Substitutions in a nanobody against the endoribonuclease YoeB

The target was the endoribonuclease YoeB from Veillonellaceae: MYKIEYTREFQKDYMKLKQYPSMVRKLKKLINGLYENPFYHAEKLEPKWKNRYSLRINIQHRLVYNVNIDEQKIKLLSCWTHYE

The starting nanobody, numbered sequentially along its chain, was: EVQLVESGGGVVQPGGSLRLSCAASGFILSDSRTYWYRQAAGIERELIASISLSGSTNYVKSVKGRFTISRDNSENTMYLQMNSLRAEDTGLYYCAKREVEIGNSPTFRVIVYLYWGQGTLVTVSS

The predicted pose of the binder on its target:
């Protein structure tokens, strides 16, 4: 199935998110779902050639990731969205 | 704490039926894919059935049409209905879940692995 990778930005985002157990549970559920279908209920982000997708964690934050079909890899990019 | 507790195993005659239960605590079953495995003496554990987050089911050939996996989210329990049992179905039956660990000690990691229950014994003998 897909291999999971992550960026330094995702790591930094998680350090903020980990303080909220409900968000951690949702994030883990979303990552579990990526193994089933990384496109299911996902919003494809612009520009579309970058193959980036997002899934909602809650009303404030989204999991953003890249899908590489040829290499069977998913790269977790961010999980902390700032509203401004 | 995450726990998976299997029950419902026993001794049954060929052609008989059993229903196994896998009660989960410390997590919500529908948050991950969950599995039934079995292990006969001298053999590695084999996957026999799984149920996805959305409830989609998969079976290996040897049990398809005889076994039914299901999940009751209100009870946080997964079931395996086993019909038309055969001697080769004898073994220790395990439930398992796909676990995602995200941690930062000693280093940051995202790891996906199977978490196992203790197993319940099924013996099919004439």

All structures and changes in binding were computed, and none was checked by experiment.

The first candidate carried L53K in CDR2, where leucine lay against target Glu36. It was less likely to bind, by the model, and the starting design remained the baseline. The lysine made no lasting contact despite the nearby acid, so nonpolar packing was apparently given up with no charge pair in return.

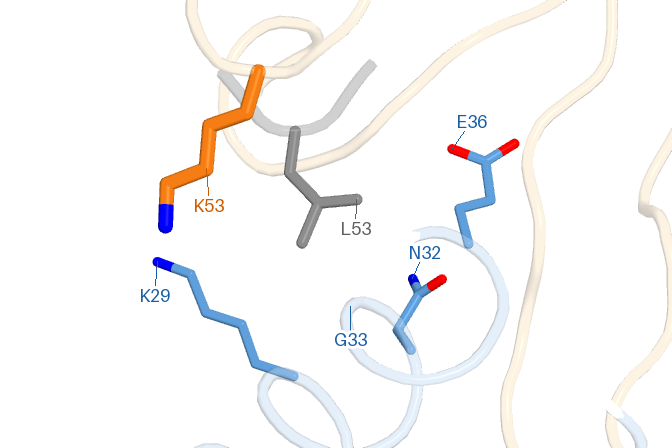
L53K beside target Lys29, Asn32 and Glu36, with the old side chain in gray, the new in orange and the target residues in blue. Throughout, dashed lines are the polar contacts of just the one model drawn; the text goes by what most predictions agree on, which may be fewer bonds.

I102V shortened a CDR3 side chain that rested on target Tyr14 and Leu27. The predicted loss was large. Valine kept Tyr14 but exchanged Leu27 for Lys28, and the nanobody shifted on the target. The missing methyl group may have been needed to seat the loop on this hydrophobic patch.

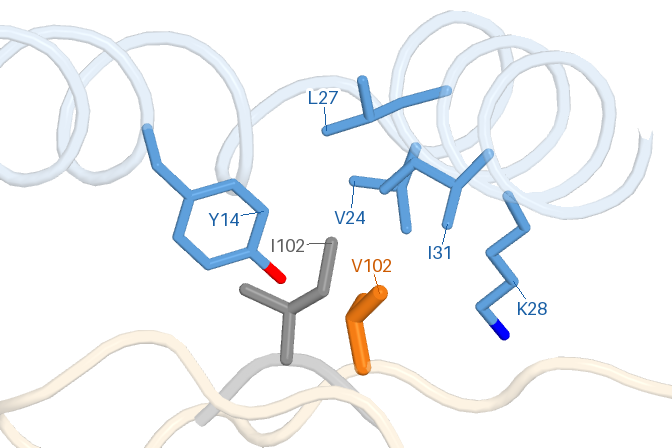
I102V with target Tyr14, Leu27 and Lys28.

In CDR1, I28M replaced an isoleucine that touched target Arg25. The calculation disfavored it. Methionine found no stable partner, and the salt bridge from binder Asp31 to Arg25 also disappeared. A flexible, unbranched chain perhaps held this edge less well.

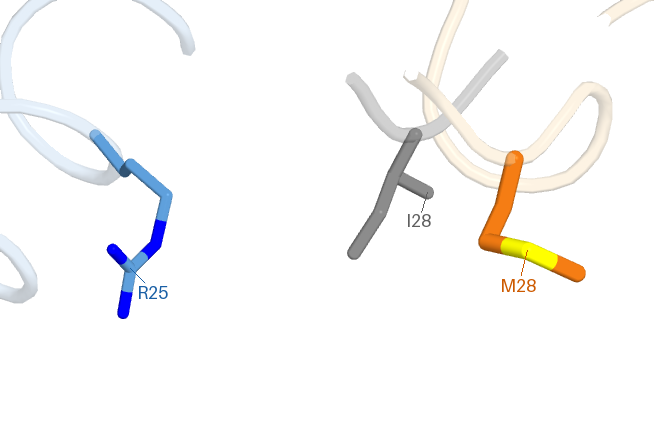
I28M near target Arg25.

S52R placed arginine in CDR2, where serine only grazed target Glu36. It was predicted to be tolerated, with no clear gain, and was not kept. Arginine formed a salt bridge with Glu36, but binder Arg33 and Arg98 already paired with that acid, so another positive charge probably added little.

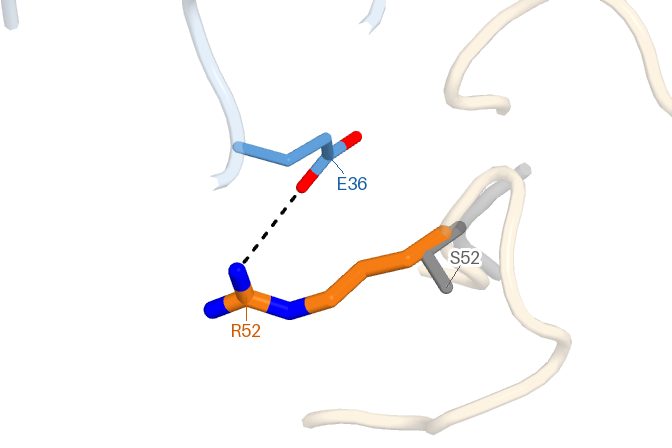
S52R beside target Glu36.

V112T exchanged a methyl group for a hydroxyl in a CDR3 residue lying against target Tyr35. It scored above the starting design and became the baseline. Threonine, similar in shape to valine, kept that contact. Elsewhere, binder Ile102 reached target Ile31, the backbone of binder Gly103 bonded to target Tyr6, and binder Phe108 now paired with Tyr6 backbone to backbone. The benefit may have come from this resettling of the loop.

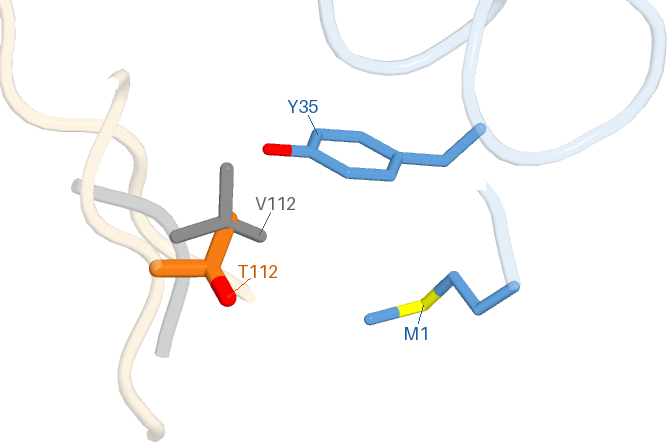
V112T with target Met1 and Tyr35.

V110H altered a CDR3 valine that contacted target Ile4 and Tyr6 and shared a main-chain hydrogen bond with Ile4. The candidate was far less likely to bind, by the model. Histidine only brushed Ile4, and the bond was gone, suggesting that a larger, polar ring could not lie close against the target strand.

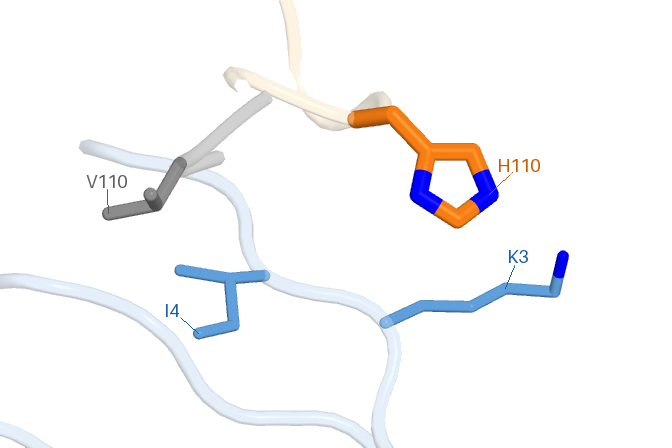
V110H near target Lys3 and Ile4, with the old binder laid onto the new pose.

I102F introduced an aromatic ring where isoleucine now met target Tyr14, Leu27 and Ile31. It scored far below the baseline. Phenylalanine retained those partners and added target Phe10 and Lys28, so the contacts did not explain the result. The surrounding loop may have accommodated the extra bulk poorly.

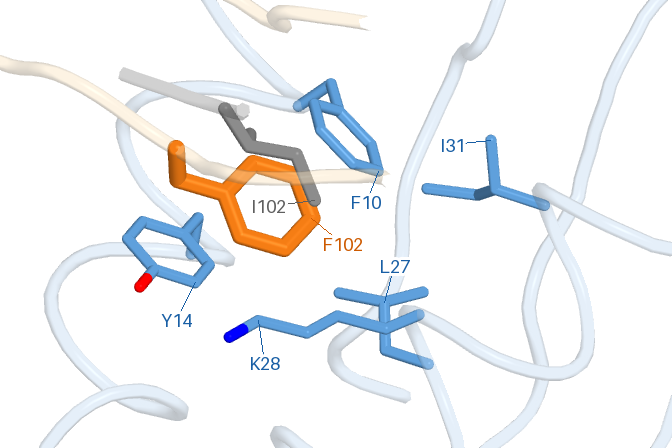
I102F among target Phe10, Tyr14, Leu27, Lys28 and Ile31.

V110I added a carbon to the valine that lay along target Ile4 and Tyr6. This was predicted to be severely damaging. Isoleucine touched target Tyr6 and Ile31 but left Ile4, losing the main-chain bond. As with histidine, a side chain larger than valine seemed to disturb the strand pairing.

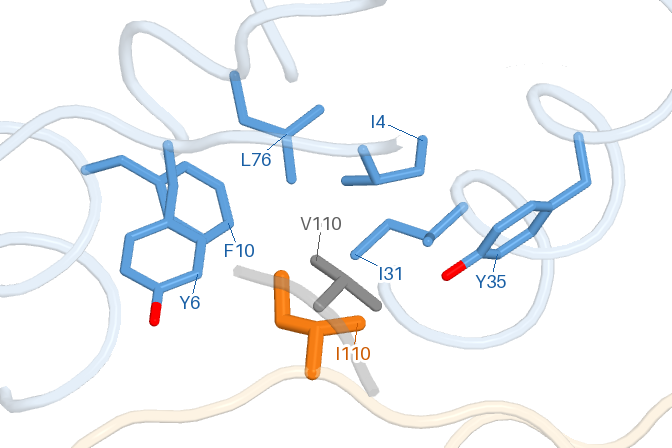
V110I with target Ile4, Tyr6 and Ile31.

F108G removed a CDR3 ring that spread over target Tyr6, Thr7, Arg8 and Gln11. The candidate scored about level with the baseline and was not adopted. Glycine preserved the main-chain bond to Tyr6, while the backbones of binder Val100 and Gly103 gained bonds to target Lys28 and Gln11, respectively. Either the ring contributed little or these adjustments compensated for it.

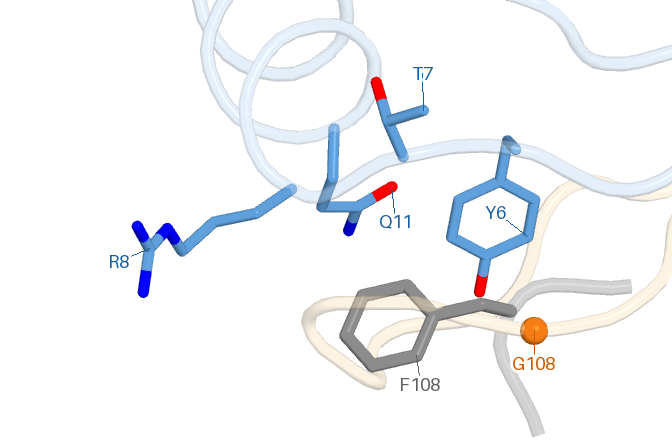
F108G beside target Tyr6, Thr7, Arg8 and Gln11.

R98F replaced a CDR3 arginine that hydrogen-bonded to target Asn32, leaned on Tyr35 and formed a salt bridge with Glu36. It brought a predicted gain and joined V112T in the baseline. Phenylalanine gave up the polar interactions and settled against target Met1 and Tyr35. Covering this nonpolar surface was plausibly worth more than bonds for which water competes, especially as binder Arg33 still paired with Glu36.

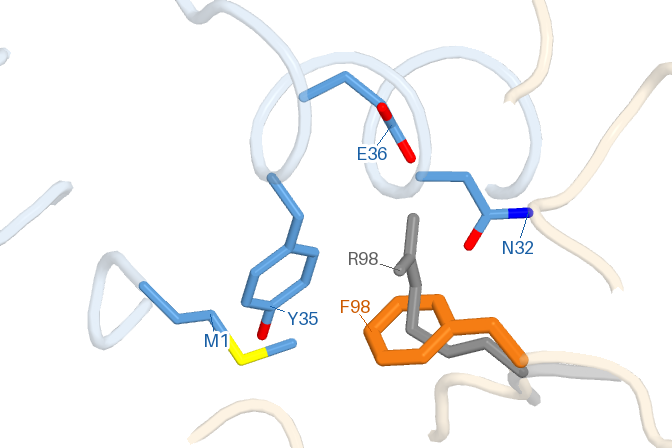
R98F with target Met1, Asn32, Tyr35 and Glu36.

S105L changed a CDR3 serine that had no persistent contact with the target. The calculation strongly disfavored it. Leucine made no such contact either, but binder Glu99 and Val100 lost their hold on target Lys28, and binder Asp31 its backbone bond to target Asn32. The effect was presumably indirect, through the shape of the loop.

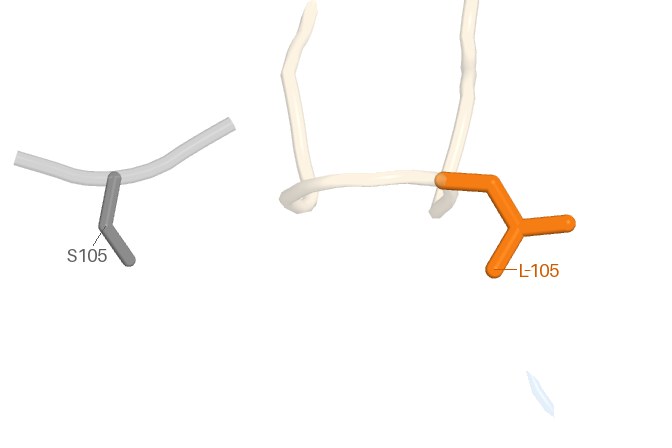
S105L, with the old binder laid onto the new pose and no target residue close enough to draw.

I102L moved the branch point of the side chain nestled among target Phe10, Tyr14, Leu27 and Ile31. A large predicted loss followed. Leucine traded Phe10 for target Lys28, and the salt bridge between that lysine and binder Glu99 was lost. Because the isomers are equal in size, the site appeared sensitive to shape as well as hydrophobicity.

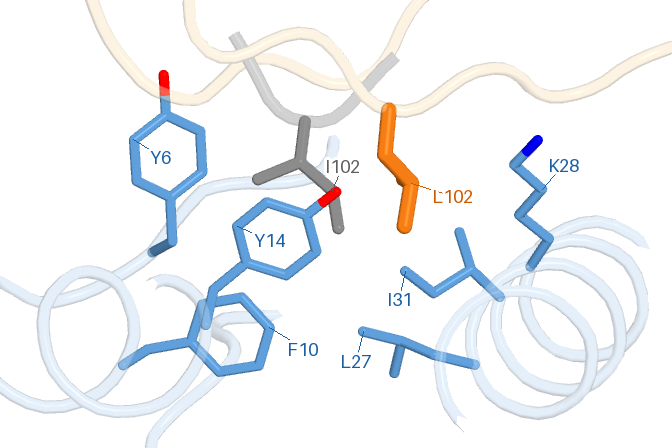
I102L among target Phe10, Tyr14, Leu27, Lys28 and Ile31.

S32F enlarged a CDR1 residue in marginal contact with target Asn32. The candidate fell far below the baseline in the calculation. The ring lay against target Lys29 and Asn32, while binder Leu53 lost its contact with Asn32. A bulky nonpolar group may have crowded this polar face of the helix.

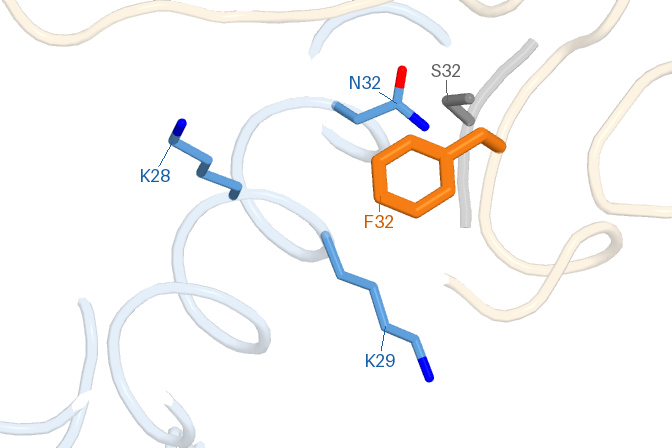
S32F beside target Lys28, Lys29 and Asn32.

N104D put a negative charge on a CDR3 residue that scarcely reached target Tyr6. The substitution was predicted to be neutral and was not retained. Aspartate only skimmed target Gln11 and Met15, and other contacts were unchanged, as might be expected at the rim of an interface.

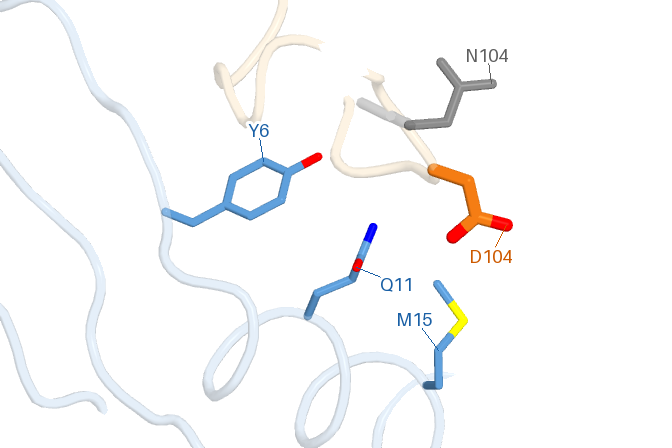
N104D near target Tyr6, Gln11 and Met15.

L53Q introduced an amide where leucine now covered target Asn32 and Glu36. By the model, binding became much less likely. Glutamine hydrogen-bonded to the backbone of target Lys29 but abandoned the leucine's packing. Together with L53K, this suggested that the position needed nonpolar bulk even though its neighbors were polar.

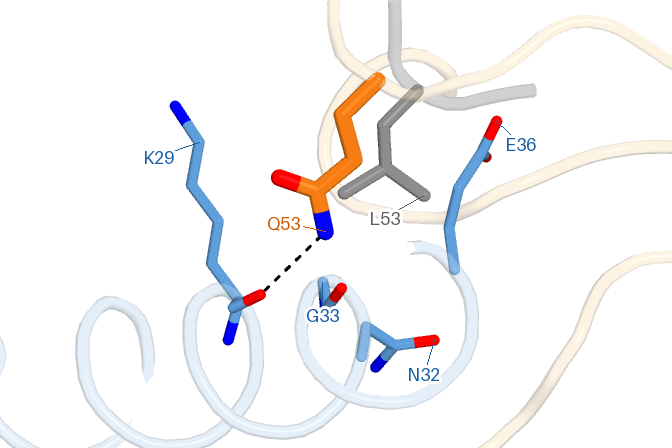
L53Q with target Lys29, Asn32 and Glu36.

The next candidate combined I102F and F108R. The isoleucine had contacted target Phe10, Tyr14, Leu27 and Ile31, and the phenylalanine target Tyr6, Thr7, Arg8 and Gln11. The pair was predicted to be advantageous and entered the baseline. Binder Phe102 kept the isoleucine's partners and added target Tyr6 and Lys28. Binder Arg108 preserved the main-chain pairing with Tyr6 and also bonded to that backbone through its side chain, despite the like charge of target Arg8 nearby. Since I102F had fared badly on an earlier baseline, the ring's value seemed to depend on its surroundings, although this candidate alone could not apportion the credit.

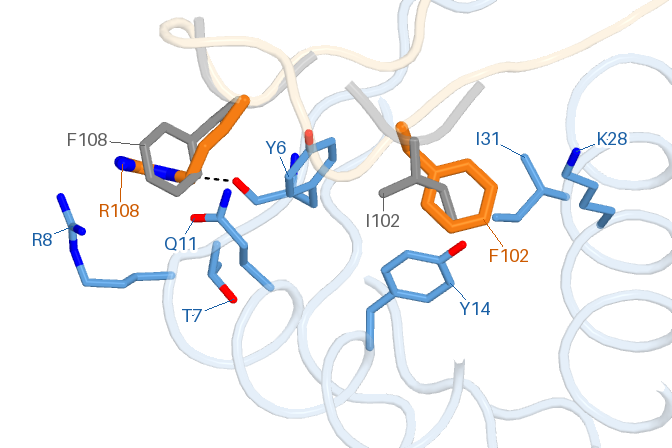
I102F and F108R with target Tyr6, Arg8, Gln11, Tyr14 and Ile31.

R108F restored phenylalanine in place of the arginine bonded to target Tyr6, leaving binder Phe102 as it was. The predicted loss was large. The restored ring lay on target Tyr6, Phe10, Gln11 and Tyr14 without the hydrogen bonds to Tyr6. The two binder rings may have competed for the same aromatic patch, which would also account for the result of I102F alone. Arg108 thus appeared important alongside Phe102, though it was never tried with Ile102.

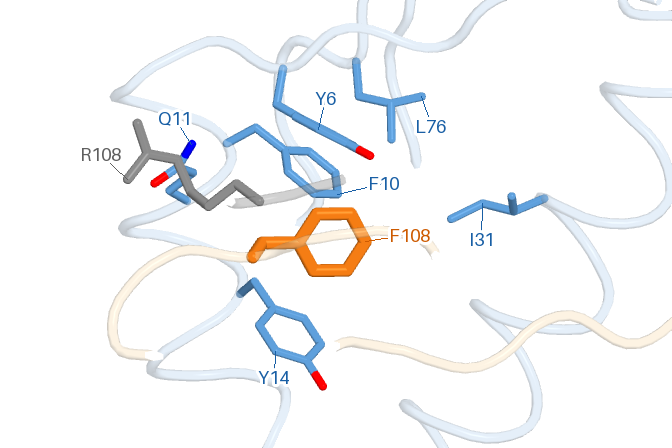
R108F near target Tyr6, Phe10, Gln11 and Tyr14, with the old binder laid onto the new pose.

S32G and F98Y were made together, at a serine that lightly touched target Asn32 and a phenylalanine that rested on target Met1 and Tyr35. The calculation strongly disfavored the pair. Glycine remained in slight contact with Asn32, whereas tyrosine held no stable contact. The added hydroxyl may have suited the nonpolar site poorly, or glycine may have loosened CDR1, but the effects could not be separated.

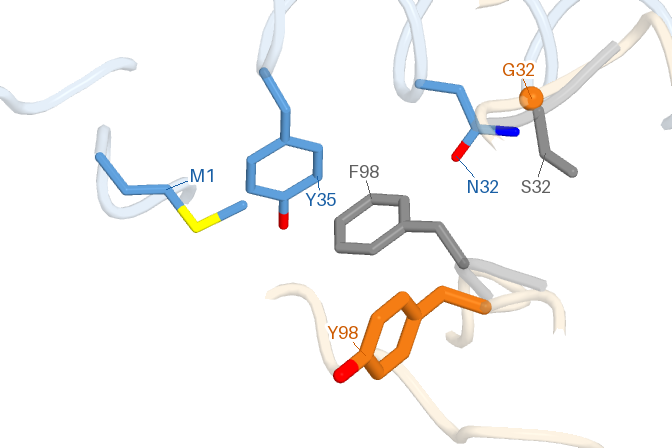
S32G and F98Y with target Met1, Asn32 and Tyr35.

The best design overall carried R98F, I102F, F108R and V112T. It scored far above the starting nanobody, and its interface was predicted with confidence. Its sequence was: EVQLVESGGGVVQPGGSLRLSCAASGFILSDSRTYWYRQAAGIERELIASISLSGSTNYVKSVKGRFTISRDNSENTMYLQMNSLRAEDTGLYYCAKFEVEFGNSPTRRVITYLYWGQGTLVTVSS

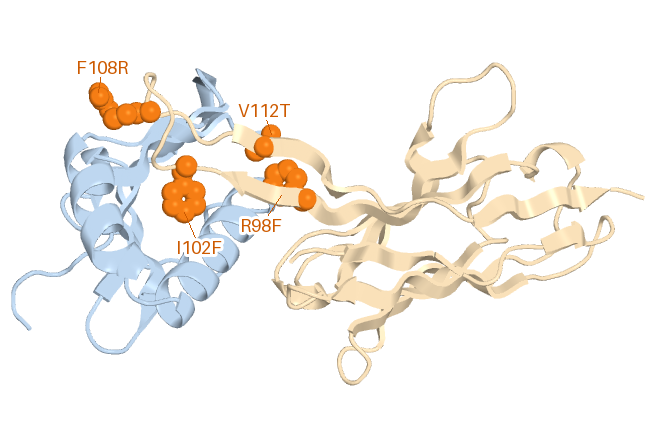
The final complex, with the target in pale blue, the binder in pale orange and the side chains that differ from the start as orange spheres.

The predictions favored an interface carried mainly by CDR3. Binder Phe102 filled the hydrophobic patch formed by target Tyr6, Phe10, Tyr14, Leu27 and Ile31, but was favored only together with binder Arg108. With phenylalanine at 108, isoleucine was the best residue tried at 102. The backbones of binder residues 108 and 110 paired with the target strand at Tyr6 and Ile4, an arrangement best served by a compact valine at 110. Around target Tyr35, the model preferred phenylalanine at binder position 98 and the small, polar threonine at 112. Along the target helix, it favored nonpolar leucine at binder position 53, while binder Asp31, Glu99 and Arg33 complemented the charges of target Lys29, Lys28 and Glu36, respectively.

The predictions argued against larger residues at binder position 110, bulky hydrophobic groups at 32 and 105, polar replacements at 53, methionine at 28, valine or leucine at 102, and phenylalanine at both 102 and 108. Added contacts alone were a poor guide, and the favored substitutions were ones that also left CDR3 paired with the target strand.